# Side-chain replacements in a minibinder against a bacterial DUF503 domain-containing protein

Target, a bacterial DUF503 domain-containing protein: MTIGLLQVEMLLLETRSLKDKRSVLSRIKNLIRKKFNVAVAELKYGDQWGRTLLGITTLGNDSKIVHQTLGRAEELLEEQIGIQIISRKVELF

Starting minibinder: MELEFLFAIIKELKNGGFPDRVLDAFYRILDEQVEEMEDEEDEEDYEEQREMIKEAKKILKEIKKRA

A model of the two together, with the target as the first chain:
Amino acid sequence: MTIGLLQVEMLLLETRSLKDKRSVLSRIKNLIRKKFNVAVAELKYGDQWGRTLLGITTLGNDSKIVHQTLGRAEELLEEQIGIQIISRKVELF
Amino acid sequence: MELEFLFAIIKELKNGGFPDRVLDAFYRILDEQVEEMEDEEDEEDYEEQREMIKEAKKILKEIKKRA
């Protein structure tokens, strides 16, 4: 079994309140959960409306598939309008 | 995320060898899972899932103390 953790720091370019941020993140997190078999949560910057660090994790028997799933999740985030990824880190264990 | 998947992850974390930042990340993921469950209407499903998540968080805390 391999566990993968993807951490993505993003700027939310169009949010103007924490309510806006909650709405945007809820939509993004649900989209990722629906498309991929992953768990996702905000890890940092919960008190800031324009910034977030998302943690995305999955588990599988094949480390190549685990890495690929996380890569596809990151690509989905890159496609979202109004966000800008400023750093990312993938770790397999 | 299905609870079986979550427990499979926690079981692997018990095997050790994971840095504290990974354990902290999973702990935060479990916290958000509980918060999202509190917004759901089905209390019976919520109570069972909440107890399972509480057990998972207890396991993570024990692993972190040993590291």

All structures and binding outcomes described here were predicted computationally, and none was measured in an experiment.

1. The first variant made the replacements L13Q+A25S+I29R+E32K in the starting binder, the initial baseline. L13 had touched target I3, A25 target L5 and L43, and I29 target A41 and T57, while E32 had formed a salt bridge with target K29 and contacted target A41 and E42. The predicted loss was large, and the baseline stayed. The variant could not be placed reliably on the target, so its contacts were unknown. Plausibly, it suffered both from making three nonpolar contacts polar and from bringing positive charge toward a target lysine.

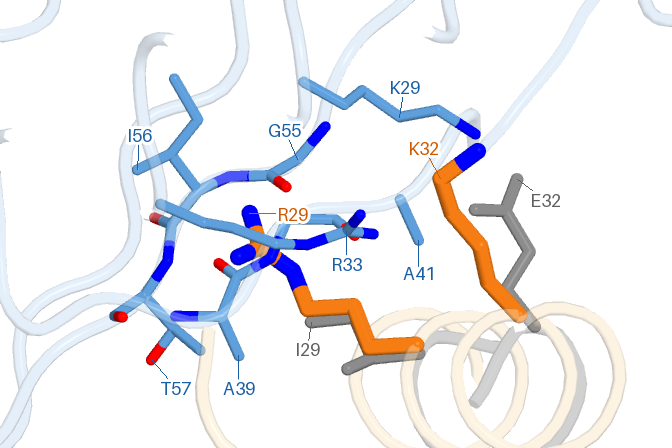
I29R+E32K laid onto the earlier design's pose near target K29, R33, A41 and T57, with old side chains in gray, new ones in orange and target residues in blue. Here and below, any dashes link polar atoms that lie close in one sampled model; the description keeps to bonds found in a majority of the models.

2. I9F+L13Y introduced two aromatic rings into the first helix, where I9 had rested against target L59 and L13 against target I3. The pair was predicted to be neutral and was not kept. F9 reached target M1, T2, I3 and F93, whereas Y13 only grazed target F93, and binder E12 lost its contacts with target M1 and I3. The larger side chains seem to have redistributed the packing without improving it.

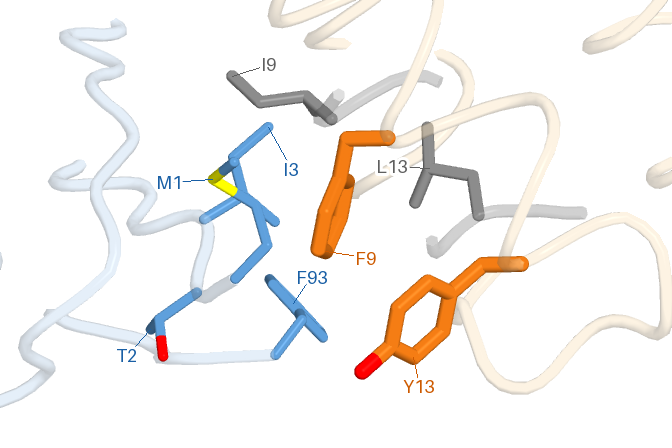
I9F+L13Y near target M1, T2, I3 and F93, with the old binder laid onto the new pose.

3. R21H+V22I altered the start of the second helix. R21 had formed a salt bridge with target E91 while lying near the similarly charged target K89, and V22 had touched target F93. In silico, the variant performed about as well as the baseline, which was retained. H21 hydrogen-bonded to target E91, and I22 contacted target L5 as well as F93. Giving up an attraction and a repulsion together may have left little net change.

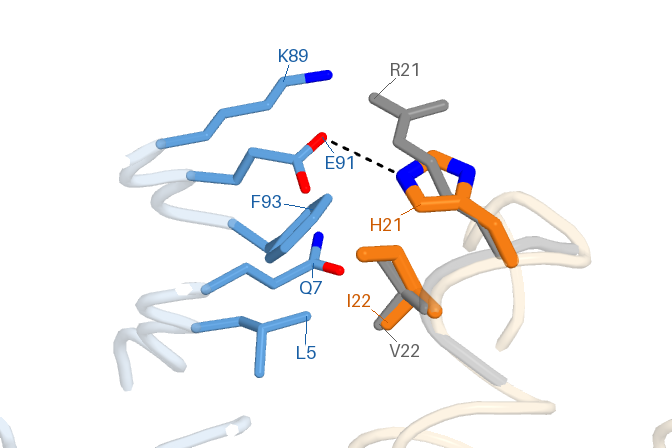
R21H+V22I beside target L5, K89, E91 and F93.

4. F5Q+I9L+E12F+F26S spanned both interface helices. F5 had lain against target N37, T58 and L59, I9 against target L59, E12 against target M1, I3 and L59, and F26 against target I3 and T57. The modelled interface neither improved nor deteriorated appreciably, and the replacements were dropped. Q5 hydrogen-bonded to target N37, L9 touched target I3 and L59, and F12 covered target M1 and I3. S26 made no lasting contact, but binder I29 gained target V40 and G55. Packing added elsewhere may have compensated for the two lost rings.

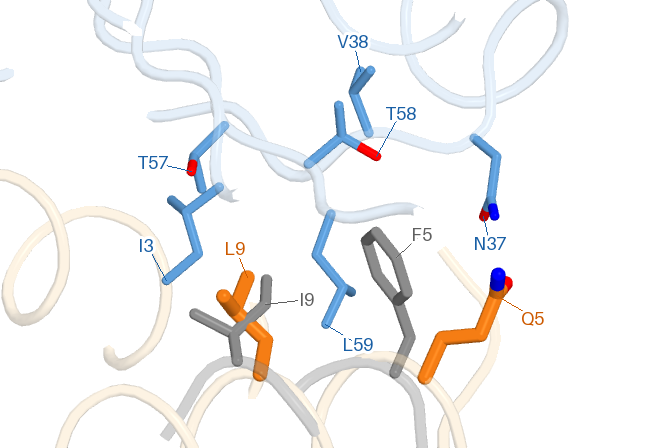
F5Q and I9L near target I3, N37, T58 and L59.

5. R28I was a single replacement in the second helix, where the arginine had leaned on target L43. It was predicted to be beneficial and became the baseline. I28 touched the same leucine, while binder F26 gained contacts with target L5 and F93, and binder I29 with target V40. Binder F5 and E12 each gave up a contact. A compact hydrocarbon side chain probably suited the leucine better than a flexible, charged one, and may have helped the helix settle onto the target's strands.

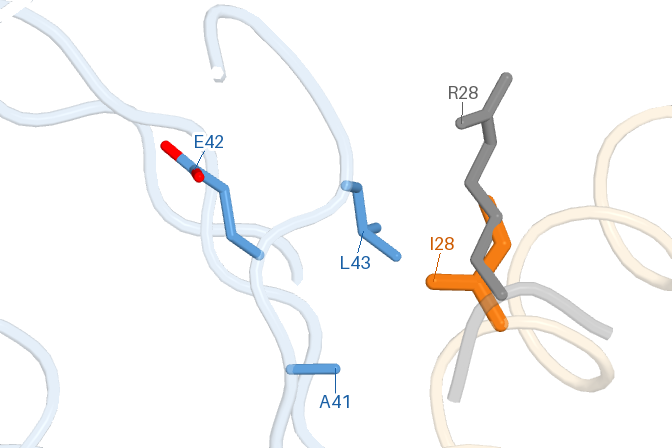
R28I beside target A41, E42 and L43.

6. F18V+E32I came next. F18, in the loop between the first two helices, had touched target F93. In this baseline, E32 had formed salt bridges with both target K29 and R33 and contacted target A41. The variant was a far poorer predicted binder and was discarded. V18 still reached target F93 and I32 still reached target A41, but both salt bridges vanished, as did the contact of binder F26 with target L5. Leaving two positive target side chains without this acidic partner was a likely cost, though the smaller loop residue may also have mattered.

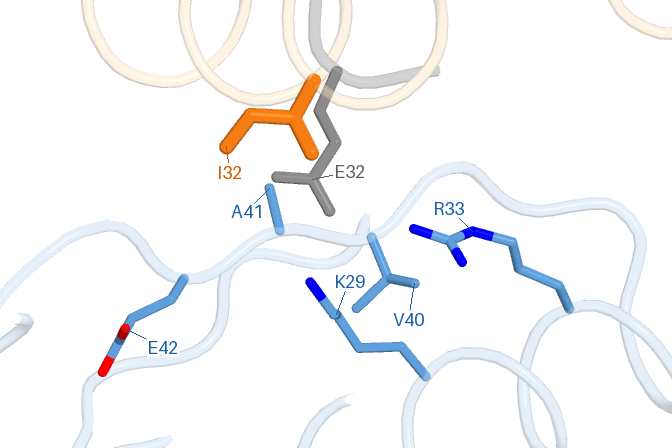
E32I near target K29, R33 and A41.

7. In F5L+G17E, the first replacement affected a ring that had contacted target N37 and L59, and the second a loop glycine with no persistent target contact. The prediction was essentially unchanged, so the baseline stood. L5 preserved both contacts, and E17 stayed clear of the target. Binder E2 gained a backbone hydrogen bond to target N37 and binder A8 met target L59, while binder L13 left target I3. Leucine appeared able to do the ring's job at position 5.

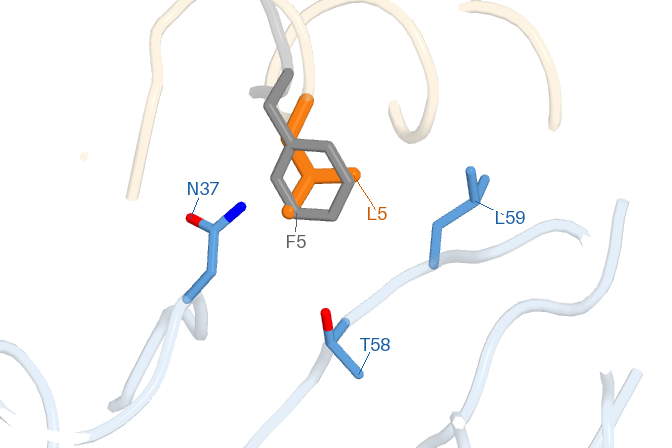
F5L beside target N37, T58 and L59.

8. F26V+E32W shrank one side chain of the second helix and enlarged another. F26 had nestled among target I3, L5, T57 and F93, and E32 had paired with target K29 and R33. The modelled interface deteriorated sharply, and neither replacement was kept. V26 merely brushed target I3 and T57, and W32 retained only target A41. New polar contacts, from binder Q33 to target R33 and binder E36 to target K29, did not rescue the variant. Since F26S had been tolerated in variant 4, losing the glutamate was the stronger suspect, although the backgrounds differed.

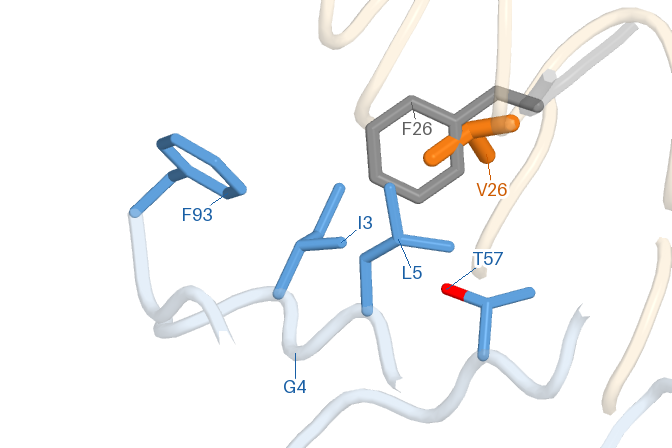
F26V among target I3, L5, T57 and F93.

9. E12K+E36L+Q49E+R66A combined two interface replacements with two in the third helix. E12 had touched target I3 and L59, and E36 had formed a salt bridge with target R33, whereas Q49 and R66 had no stable target contacts. This variant outperformed the baseline in silico and took its place, with all four replacements carried forward. K12 hydrogen-bonded to the backbone of target M1 and F93 while still touching target I3, and L36 lay against target R33. Binder E2 gained a backbone hydrogen bond to target N37, and E49 and A66 remained out of contact. Lysine can donate hydrogen bonds to backbone oxygens, which glutamate normally cannot. That offered a plausible explanation, but no replacement was tested alone.

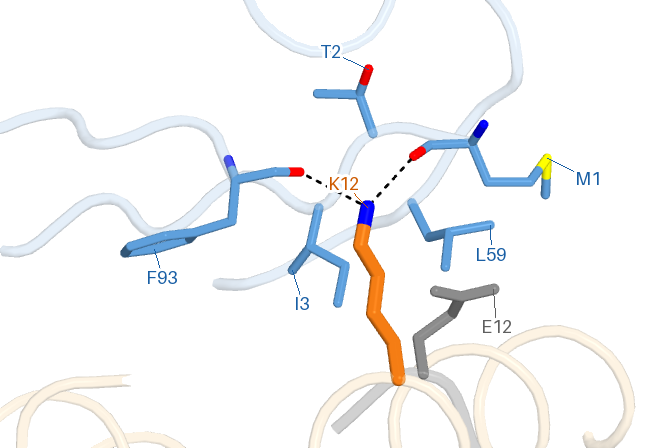
E12K near target M1, I3, L59 and F93.

10. E2A shortened a residue near the binder's N terminus whose backbone had hydrogen-bonded to target N37. The replacement was predicted to be deleterious and was rejected. A2 made only marginal contact with target N37, and binder I9 lost target I3, although binder I29 regained target T57. Alanine has the same backbone groups as glutamate, so the effect was probably indirect, with the longer side chain helping to position this end of the chain.

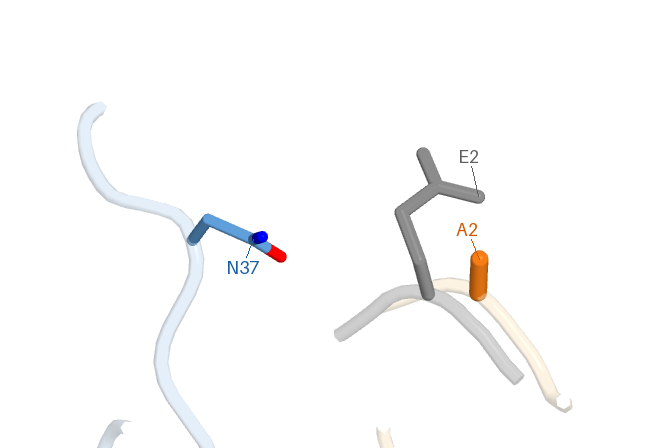
E2A beside target N37.

11. F5L was tried alone on the current baseline, where F5 still contacted target N37 and L59. There was no clear predicted gain or loss, and the phenylalanine stayed. L5 again held both contacts. Binder I9 exchanged target I3 for T58, and binder K12 lost its hydrogen bond to target F93. With this replacement isolated, the result indicated that position 5 did not need an aromatic ring.

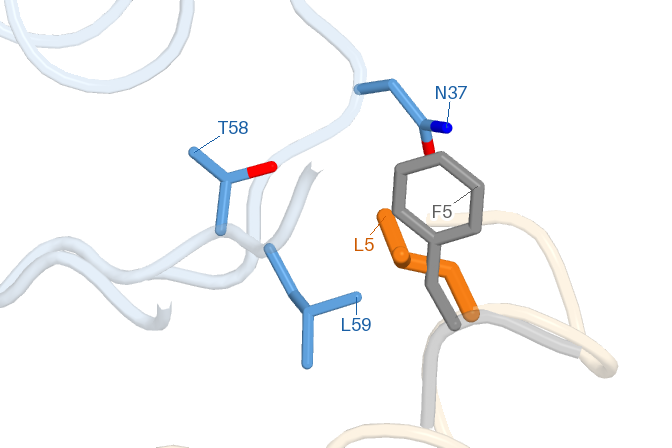
F5L near target N37, T58 and L59.

12. I29H+E32Q changed two residues one helical turn apart. I29 had sat among target A39, V40, A41, L43 and G55, and E32 had held its salt bridges to target K29 and R33. The variant underperformed in silico by a wide margin, leaving the baseline in place. The binder shifted on the target. H29 contacted target A39 and hydrogen-bonded to target R33 and the backbone of target V40, and Q32 hydrogen-bonded to target K29 and R33. Binder E2 lost its bond to target N37, and binder K12 its bond to target F93. The new hydrogen bonds were apparently poor substitutes for nonpolar packing and charge pairing.

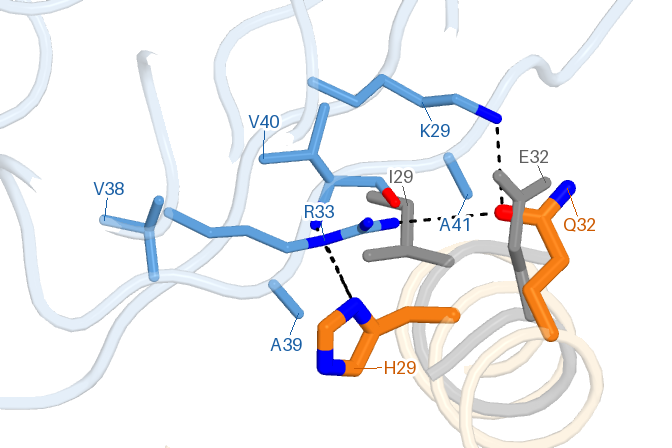
I29H+E32Q near target K29, R33, A39, V40 and A41, with the old binder laid onto the new pose.

13. K57R exchanged one basic residue for another in the third helix, where the lysine had made no sustained target contact. It was neutral in the prediction and was not adopted. R57 also stayed off the target, as might be expected for a conservative replacement outside the interface.

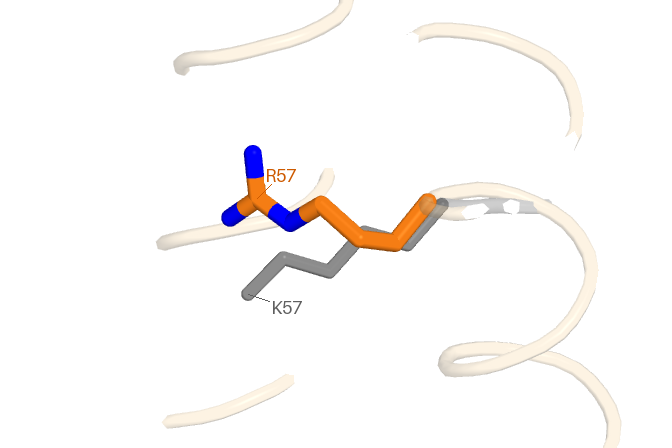
K57R, with no target residue close enough to be drawn.

14. M1V+K12H+F18H+I28P touched four separate contact points. Binder M1 had contacted target V38 and A39, and K12 had touched target I3 and bonded to the backbone of target M1 and F93. F18 had rested on target F93, and I28 on target L43. The result was a predicted loss, and the baseline was kept. V1 retained only target V38 and H12 only target I3, while H18 and P28 kept their predecessors' partners. Binder E2 and F5 lost target N37, and binder A25 lost target L43. The missing hydrogen bonds and a proline, which tends to distort helices, could each have contributed.

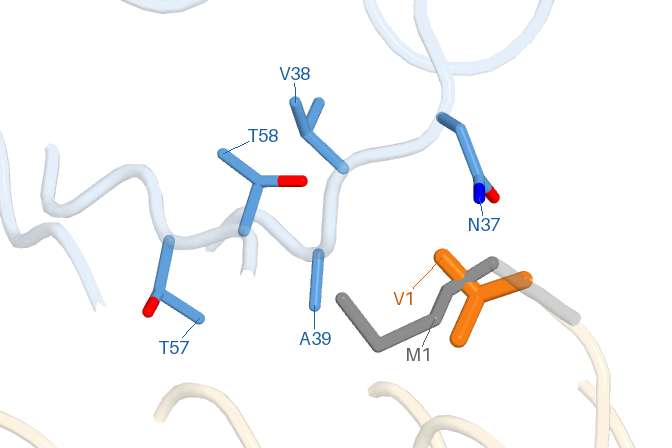
M1V near target N37, V38 and A39.

15. E2I+R21D+I28R+E32S changed the charge at four positions. E2 had bonded through its backbone to target N37, R21 had paired with target E91 near target K89, I28 had touched target L43, and E32 had bridged to target K29 and R33. This was a much poorer predicted binder, and it was set aside. I2 lost steady contact, and S32 only skimmed target R33, V40 and A41. D21 paired with target K89 but now lay near the like charge of target E91. R28 touched target L43 and bonded to its backbone. Undoing R28I and removing E2 both ran against earlier single-replacement results, and the lost salt bridges at position 32 probably added to the cost.

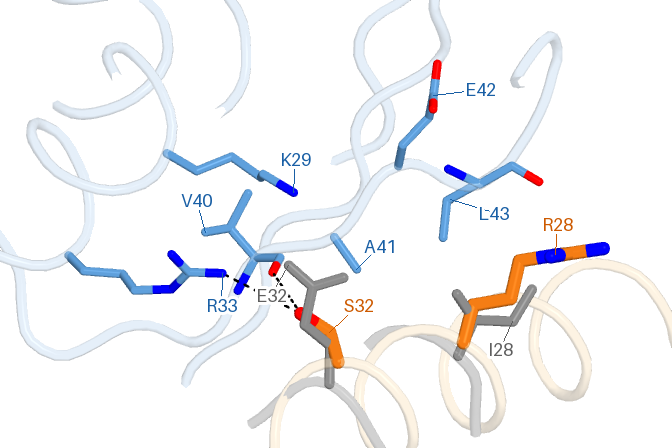
I28R and E32S near target K29, R33, A41 and L43.

16. D42E+A67M replaced a loop aspartate and the C-terminal alanine, neither of which had been in regular contact with the target. The variant was a better predicted binder and became the baseline. E42 and M67 of the binder made no steady target contacts either, so the contacts did not explain the gain.

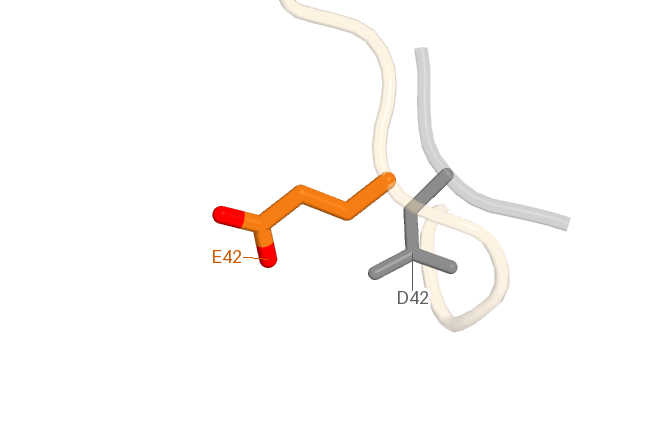
D42E, with no target residue near enough to be drawn.

Variant 16 was the best design overall, carrying E12K+R28I+E36L+D42E+Q49E+R66A+A67M. It far outperformed the starting binder in silico, and its interface was modelled with confidence.

Final minibinder: MELEFLFAIIKKLKNGGFPDRVLDAFYIILDEQVELMEDEEEEEDYEEEREMIKEAKKILKEIKKAM

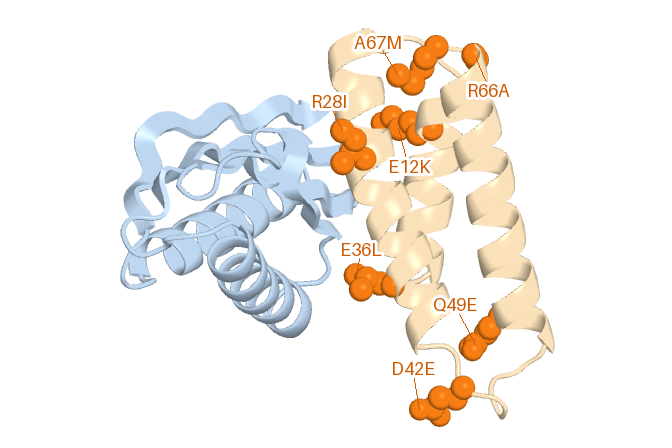
The whole final complex, with the target in pale blue, the binder in pale orange and the side chains that differ from the start as orange spheres.

For this target, the predictions favored a binder that covered the largely nonpolar face of its strands and placed polar partners at the edges. The second helix supplied much of that cover, with A25 and I28 on target L43, I29 among target A39, V40, A41, L43 and G55, and F26 among target I3, L5, T57 and F93. Isoleucine in place of arginine at position 28 was the only gain traced to a single replacement. Binder F5, A8 and I9 covered target L59, and binder F18 and V22 met target F93. Positions 5, 9 and 22 tolerated other hydrophobic side chains, and even F26 was dispensable in one combination.

At the edges, the predictions favored glutamate at binder position 32, facing target K29 and R33. Every variant that replaced it suffered a large predicted loss, though each also carried other replacements. Glutamate was preferred to alanine at position 2, beside target N37, and lysine at position 12, reaching the target's backbone, belonged to a beneficial combination. The modelled outcomes argued for avoiding the loss of either glutamate and, less firmly because these came only in combinations, a polar or charged side chain at position 29 or a proline at position 28.